Shaping a minibinder for a plant cyclic phosphodiesterase

A phenylalanine, the first of three consecutive aromatic residues on a loop, marks this site on a cyclic phosphodiesterase from flowering plants (Mesangiospermae). Here we compare variants of a 64-residue minibinder against it. The structures are computer models, so read every effect on binding as a prediction rather than a measurement.

Target sequence: MEAPETVVVDKNEKDFYSVWAIPPDEVRARVKKLMEGLRSEFGGPQFEPHVTVVGAMSLTADDALEKFKSACNGLKAYNCTVDRVATGTFFYQCVFLLLHPTPEVAEPSSHCCGHFGYKSSTPYMPHLSLLYGDLTDDEKKIAQEKAHKLDESNGSLSFPITRLQLWKTDTEDTSLKSWERVAECNLSPD

Starting binder: SYFYKGMPEEEAKKILFEELKKIDSIKESLKLIEKWGFKYPDKIMYEYLKKEGTIEELLQFLQI

This is the structural model for those sequences.
Amino acid sequence: MEAPETVVVDKNEKDFYSVWAIPPDEVRARVKKLMEGLRSEFGGPQFEPHVTVVGAMSLTADDALEKFKSACNGLKAYNCTVDRVATGTFFYQCVFLLLHPTPEVAEPSSHCCGHFGYKSSTPYMPHLSLLYGDLTDDEKKIAQEKAHKLDESNGSLSFPITRLQLWKTDTEDTSLKSWERVAECNLSPD
Amino acid sequence: SYFYKGMPEEEAKKILFEELKKIDSIKESLKLIEKWGFKYPDKIMYEYLKKEGTIEELLQFLQI
């Protein structure tokens, strides 16, 4: 299932596409409030809560859609469990919910990566970003404390993944305003 | 390596970046960055890829 398009697309033109797992609506809304709280203090761009399944790739629109449909076909819903609020060292991995890298979480990513031909340079680290930015170590400690204060139980969340989305993710646009959903699929039950 | 102890970080990064241009593997690049004693190898790798890397190398690192 695809979002409506309002612009003529050059079918040979490549854009950057990512595949994201989307938490259930109630978790998504809860995480959005947390993200807004952090952003109000630390700045940074607004973006949709997600867990990256396939990292950004340069593809044509048709190729991305075809691979997305192929990857989604028969793929089963699965569960994510939060380990903790963690911090990283660069803009796109600043403050995030670190997820347990169980086989249940890793296998769908590996499956989808195979369909896209995606090769990661580092081991898959499933996570749900809360804040993008270039914070100092001291600022990140404050952000972790604020995340717990804003949502005391976020470090113990568990939630199902029942849908994936295909997104255009221009990696040079740090405002993220150009990032947009292109398609969505529902995963098979159980 | 002793080679970069006591050197200001920005000067050390300039020299490191010239060495990273000679390496085809992000995994090996990260090992070299660690060997030079930088506290956050991923941060230095990201800075390098933004400035000097190909779009493909950057995308493979970002996982977004």
């Amino acid at each position: 299932m695809e979002a409506p398009e309002t612009v003529v697309v050059d079918k040979n033109e490549k854009d950057f596409y990512s595949v994201w797992a989307i938490p259930p609506d109630e978790v998504r809304a809860r995480v959005k409030k947390l993200m807004e709280g952090l952003r109000s203090e630390f700045g940074g761009p607004q973006f949709e809560p997600h867990v990256t399944v396939v990292g950004a790739m340069s593809l044509t629109a048709d190729d991305a859609l075809e691979k997305f449909k192929s990857a989604c076909n028969g793929l089963k819903a699965y569960n994510c469990t939060v380990d903790r609020v963690a911090t990283g060292t660069f803009f796109y991995q600043c403050v995030f919910l670190l997820l347990h890298p169980t086989p249940e979480v890793a296998e769908p990513s590996s499956h989808c990566c195979g369909h896209f031909g995606y090769k990661s340079s580092t081991p898959y680290m499933p996570h749900l970003s809360l804040l993008y930015g270039d914070l100092t170590d001291d600022e990140k400690k404050i952000a972790q404390e604020k995340a717990h204060k804003l949502d005391e139980s976020n470090g113990s969340l568990s939630f199902p993944i029942t849908r994936l989305q295909l997104w255009k993710t221009d990696t040079e646009d740090t405002s993220l305003k150009s990032w947009e959903r292109v398609a969505e699929c529902n995963l098979s039950p159980d | 390596s002793y080679f970069y102890k006591g050197m200001p970080e920005e000067e050390a990064k300039k020299i490191l970046f010239e060495e990273l241009k000679k390496i085809d593997s992000i995994k090996e690049s990260l090992k070299l960055i660690e060997k030079w004693g930088f506290k956050y190898p991923d941060k230095i790798m990201y800075e390098y890829l933004k400035k000097e890397g190909t779009i493909e190398e950057l995308l493979q690192f970002l996982q977004i």

Each round mutates the best design so far, and mutations carry forward only where stated.

1. Binder Leu59, in the fourth helix, rests against target Phe16, Ala56, Met57 and Thr171, and its backbone hydrogen-bonds to Tyr118. What does Leu59Ala do? It is predicted to boost binding and is kept. Alanine retains only target Phe16 and Ala56, but binder Ile55 now reaches target Glu172, and binder Gln60 settles against target Ser121. A smaller side chain may let the helix sit more comfortably.

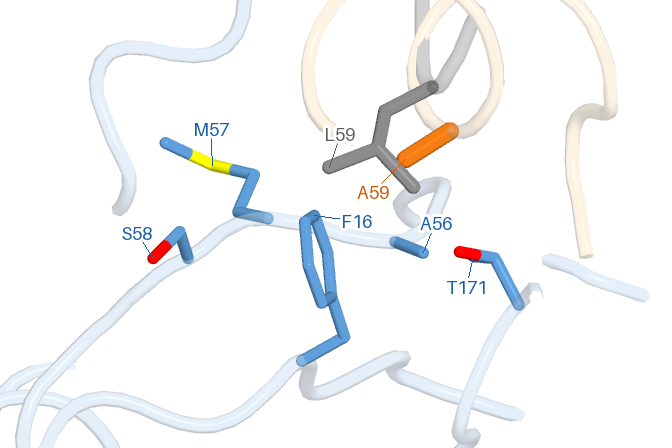
Leu59Ala, with the old side chain gray, the new one orange, and target residues including Phe16, Ala56 and Met57 blue. Dashes in these pictures mark polar contacts in a single prediction; some don't hold up in repeat predictions, and the text doesn't count them.

2. Binder Ile26, in the second helix, leans on target Ser121. What happens when Ile26Gly removes its side chain? Computed binding stays about level, so isoleucine remains. Glycine hardly reaches target Ser121, while binder Gln60 rearranges its hydrogen bonds along that loop. The isoleucine contact seems to contribute little.

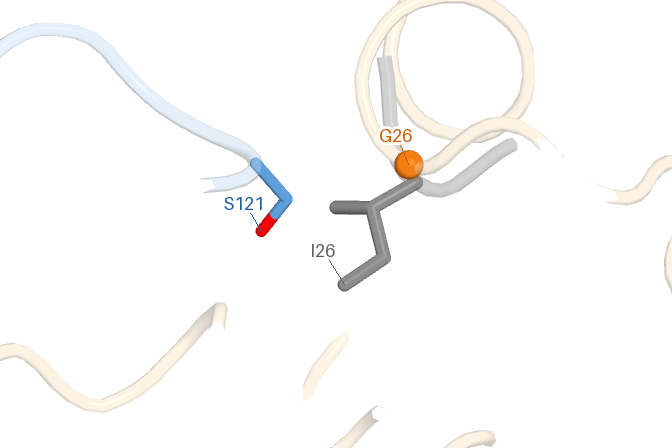
Ile26Gly beside target Ser121.

3. Binder Glu56, in the fourth helix, grazes target Phe16 and Ser58. The binder's last residue, Ile64, nestles against target Tyr92, Thr171 and Trp179, with backbone hydrogen bonds to Ser18 and Trp20. How do Glu56Ile and Ile64Gln fare together? The variant is predicted to bind far more weakly and is dropped. It cannot be placed reliably on the target, and this round cannot divide the blame between the mutations.

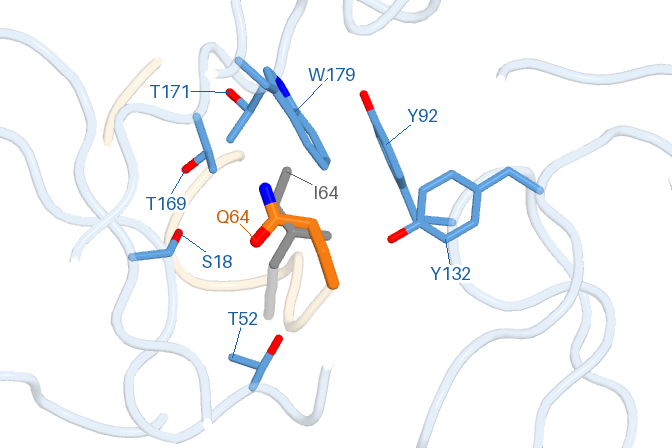
Ile64Gln with target Ser18, Tyr92, Thr171 and Trp179.

4. What if Glu56Trp puts a large ring where the binder's glutamate skims target Phe16 and Ser58? Computed binding goes down sharply, and glutamate stays. Again there is no dependable bound structure to inspect. Both variants at this position exchange a charge for hydrophobic bulk, which may suit it poorly.

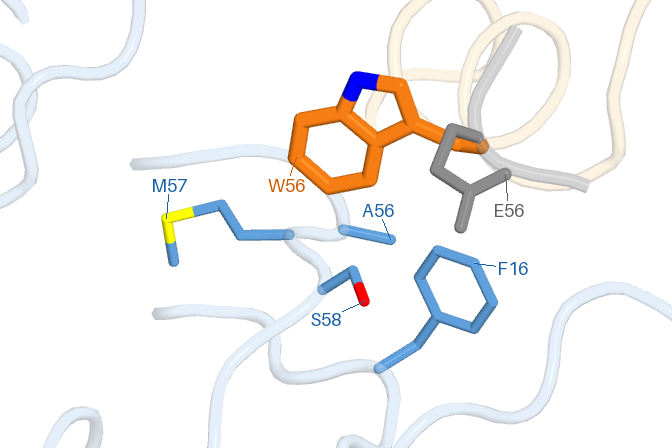
Glu56Trp near target Phe16, Ala56 and Ser58.

5. Binder Phe61, also in the fourth helix, lies against target Phe90. How does enlarging the ring with Phe61Trp play out? This design is predicted to bind worse and is set aside. Tryptophan only brushes target Phe90 and Thr122, while binder Asp42 loses target Phe90 and binder Tyr46 loses target Phe91 and Tyr92. The larger ring probably disturbs the fit around the aromatic loop.

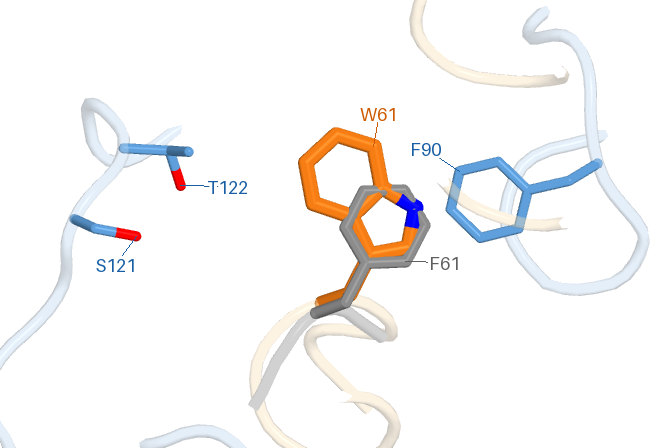
Phe61Trp with target Phe90, Ser121 and Thr122.

6. Return to binder Ile64, lodged against target Tyr92, Thr171 and Trp179. What does Ile64Gln do alone? It is predicted to diminish binding greatly, so isoleucine stays. Glutamine still meets both rings but loses target Thr171, and its backbone bonds to target Tyr132 instead of Ser18 and Trp20. Binder Gln63 also loses its bond to target Thr52. A polar amide seems a poor match for these aromatic surroundings, which could explain much of round 3.

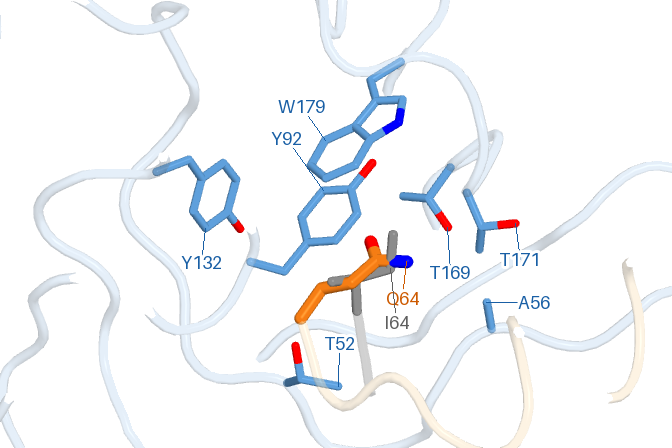
Ile64Gln among target Tyr92, Tyr132, Thr171 and Trp179.

7. Binder Ile55, in the fourth helix, touches target Phe16 and Glu172. What comes of adding a charge with Ile55Lys? The variant is predicted to bind more tightly and becomes the best design so far. Lysine keeps both contacts and forms a salt bridge with target Asp170, while binder Glu56 closes in on target Phe16. Its carbon chain likely stands in for isoleucine as its charged tip complements the acidic loop.

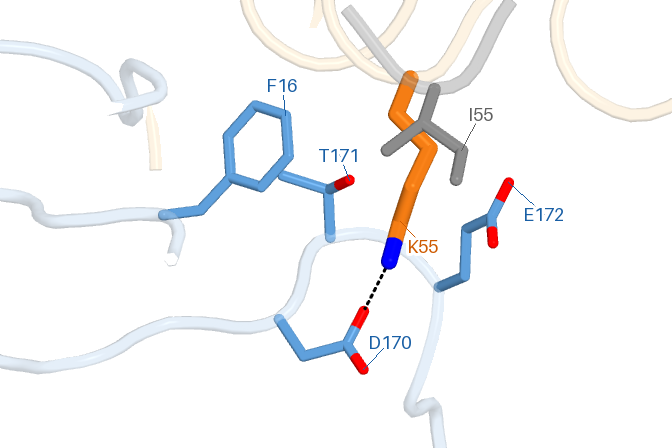
Ile55Lys with target Phe16, Asp170 and Glu172.

8. Binder Lys43, in the third helix, sits against target Thr89 and hydrogen-bonds to it through the backbone. Does Lys43Arg make a difference? Predicted binding is essentially unchanged, and lysine is retained. Arginine preserves those contacts and adds a salt bridge to target Asp134. Pulling the two charges away from water may cost about as much as pairing them returns.

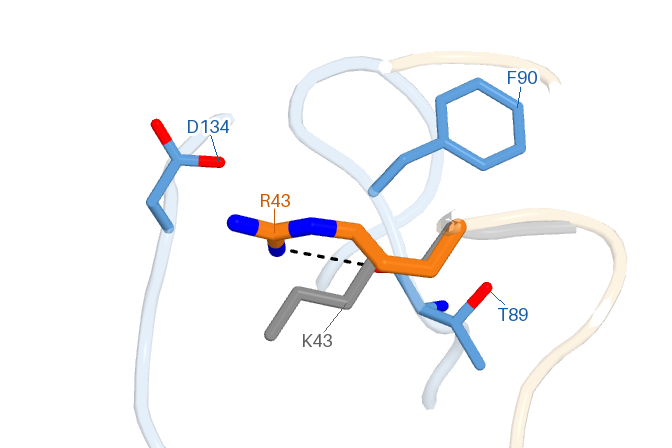
Lys43Arg near target Thr89, Phe90 and Asp134.

9. Gln63, in the binder's tail, hydrogen-bonds to target Thr122 and the backbone of Pro123, while its own backbone bonds to target Thr52. What follows from Gln63Leu? Computed binding holds roughly steady, so glutamine stays. Leucine keeps the backbone bond and lies against target Thr52 and Tyr124, while binder Lys55 loses its bridge to target Asp170. New packing may offset the lost polar contacts.

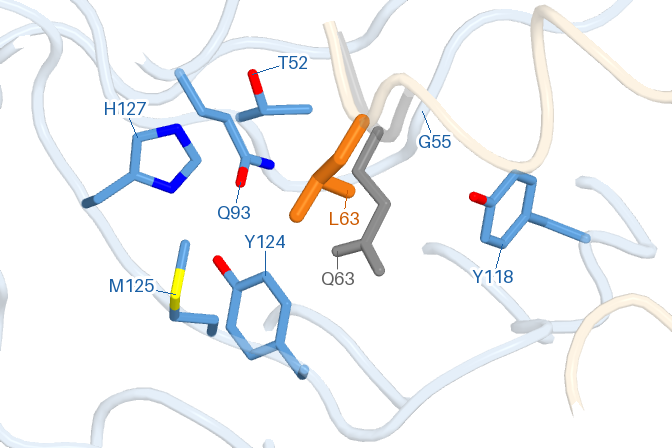
Gln63Leu with target Thr52, Tyr124 and His127.

10. Binder Leu30, in the second helix, makes only glancing contact with target Thr122. Does moving its branch point with Leu30Ile matter? The design is predicted to bind about as well as before, and leucine remains. Isoleucine makes the same faint contact, suggesting that this position lies at the fringe of the interface.

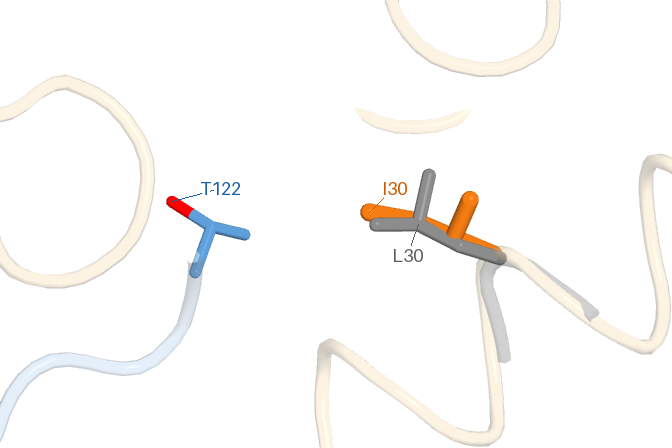
Leu30Ile beside target Thr122.

11. Binder Ala59 touches target Phe16 and Ala56, and binder Ile64 meets target Tyr92, Thr171 and Trp179. What happens with both Ala59Gly and Ile64Tyr? Computed binding goes down, and neither is kept. Glycine gives up alanine's packing and gains a backbone bond to target Tyr118. Tyrosine keeps isoleucine's three partners, adds target Thr169, and shifts its backbone bond from target Ser18 to Thr52. Glycine may loosen the helix, or tyrosine may displace the tail, but the two effects cannot be separated here.

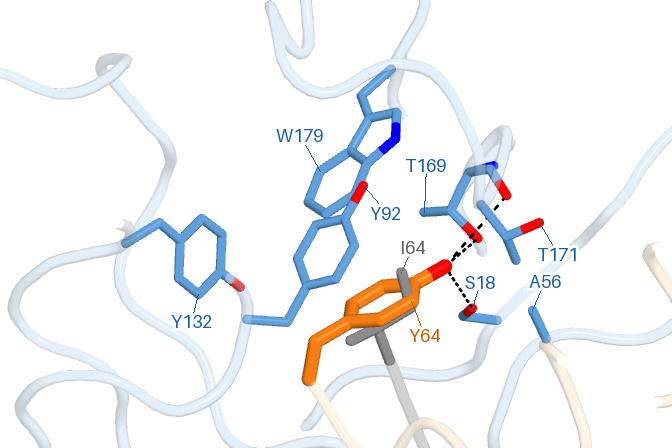
Ile64Tyr among target Tyr92, Thr169, Thr171 and Trp179.

12. Binder Leu62 ends the fourth helix against target Phe90, Tyr92 and Thr171. How does Leu62Ile compare? There is no appreciable change in computed binding, so leucine stays. Isoleucine touches the same three residues, and this patch appears to accept either hydrophobic shape.

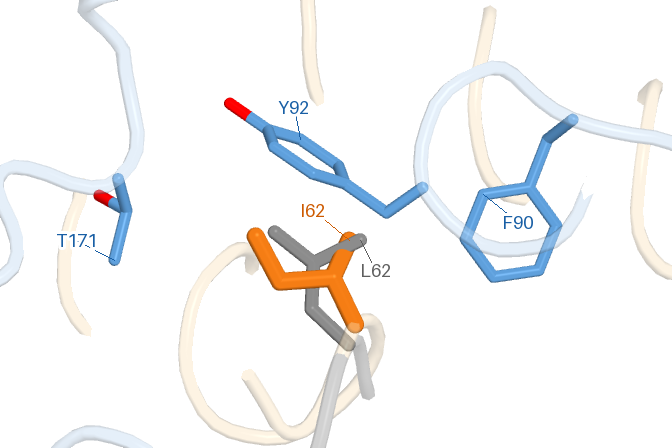
Leu62Ile with target Phe90, Tyr92 and Thr171.

13. Binder Phe61 sets its ring against target Phe90. What if Phe61Lys substitutes a flexible, charged chain? The result is predicted to bind far worse and is discarded. Lysine still reaches target Phe90, but binder Lys43 loses its backbone bond to target Thr89, and binder Lys55 its bridge to target Asp170. Together with round 5, this suggests that both the size and the nonpolar face of phenylalanine matter.

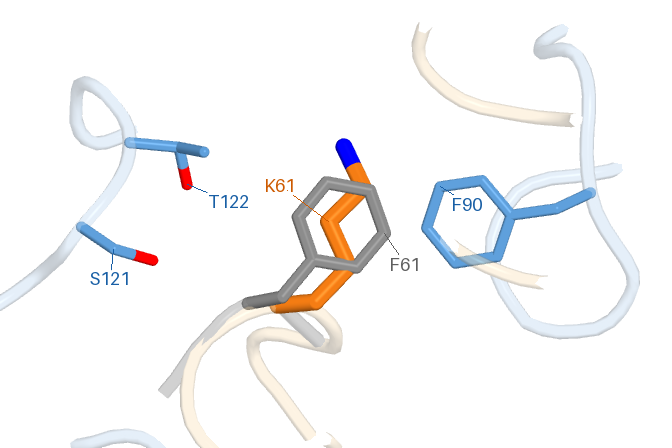
Phe61Lys near target Phe90, Ser121 and Thr122.

14. Binder Tyr46, in the third helix, spans target Phe90, Phe91 and Tyr92. Where does Tyr46Arg lead? It is predicted to diminish binding severely, and tyrosine stays. Arginine hydrogen-bonds to target Thr89 but keeps only Phe90 of the three rings, and binder Lys39 and Tyr40 both lose hold of target Asp137. Tyrosine's broad ring probably suits the aromatic loop and helps position the neighboring binder loop.

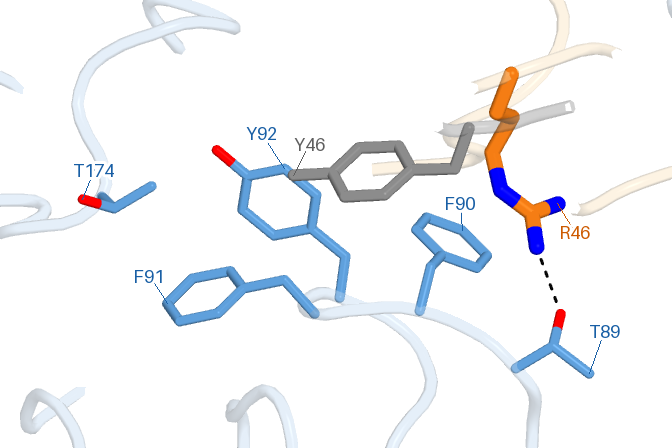
Tyr46Arg with target Thr89, Phe90, Phe91 and Tyr92.

15. Binder Ile26 and Gln60 both touch target Ser121. The glutamine, in the fourth helix, also bonds to that serine through its own backbone, and to the backbone of target Lys119 through its side chain. What do Ile26Val and Gln60Lys do together? They are predicted to boost binding, and both are kept. Valine maintains the serine contact. Lysine gives up the side-chain contacts, keeps the backbone bond and adds one to the backbone of target Ser121. Closer backbone pairing may help, but a similar bond appears in round 2 without a predicted gain, and neither mutation is tested alone.

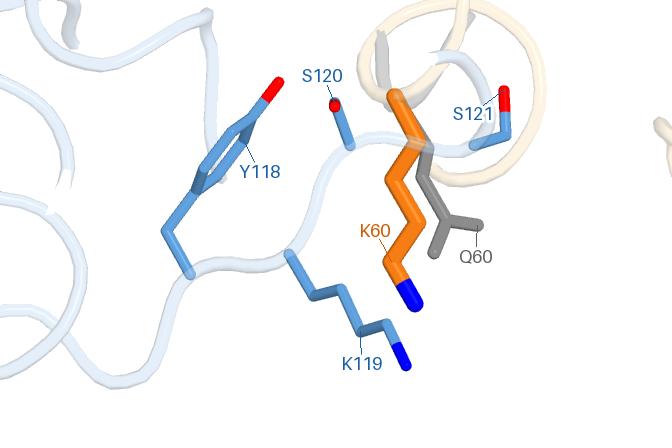
Gln60Lys alongside target Tyr118, Lys119, Ser120 and Ser121.

The best design overall carries Ile26Val, Ile55Lys, Leu59Ala and Gln60Lys. It is predicted to bind far more tightly than the starting binder, and its interface is modeled with confidence.

Final binder: SYFYKGMPEEEAKKILFEELKKIDSVKESLKLIEKWGFKYPDKIMYEYLKKEGTKEELAKFLQI

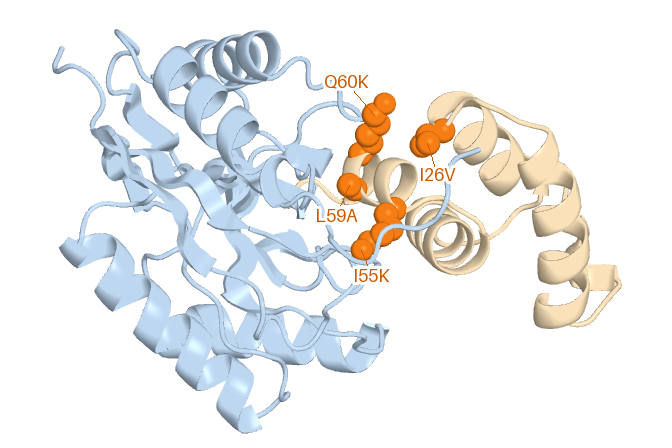
The final complex, with the target pale blue, the binder pale orange, and side chains that differ from the start as orange spheres.

The predictions favor a binder that meets the target's aromatic residues with well-fitted hydrophobic side chains. Binder Tyr46 covers target Phe90 through Tyr92, binder Phe61 lies against target Phe90, and binder Ile64 sits by target Tyr92 and Trp179. Either leucine or isoleucine serves at binder position 62.

Around that core, they favor a small alanine at binder position 59 and a lysine at 55 facing the target's acidic loop, where its salt bridge is to Glu172 in the final model. Binder Val26 and Lys60 are favored as a pair beside target Ser121. Binder positions 30, 43 and 63 tolerate the substitutions tried, so an added contact need not mean better predicted binding.

The changes to avoid in the binder are glutamine at 64, arginine at 46, lysine or tryptophan at 61, tryptophan at 56, and glycine at 59 combined with tyrosine at 64.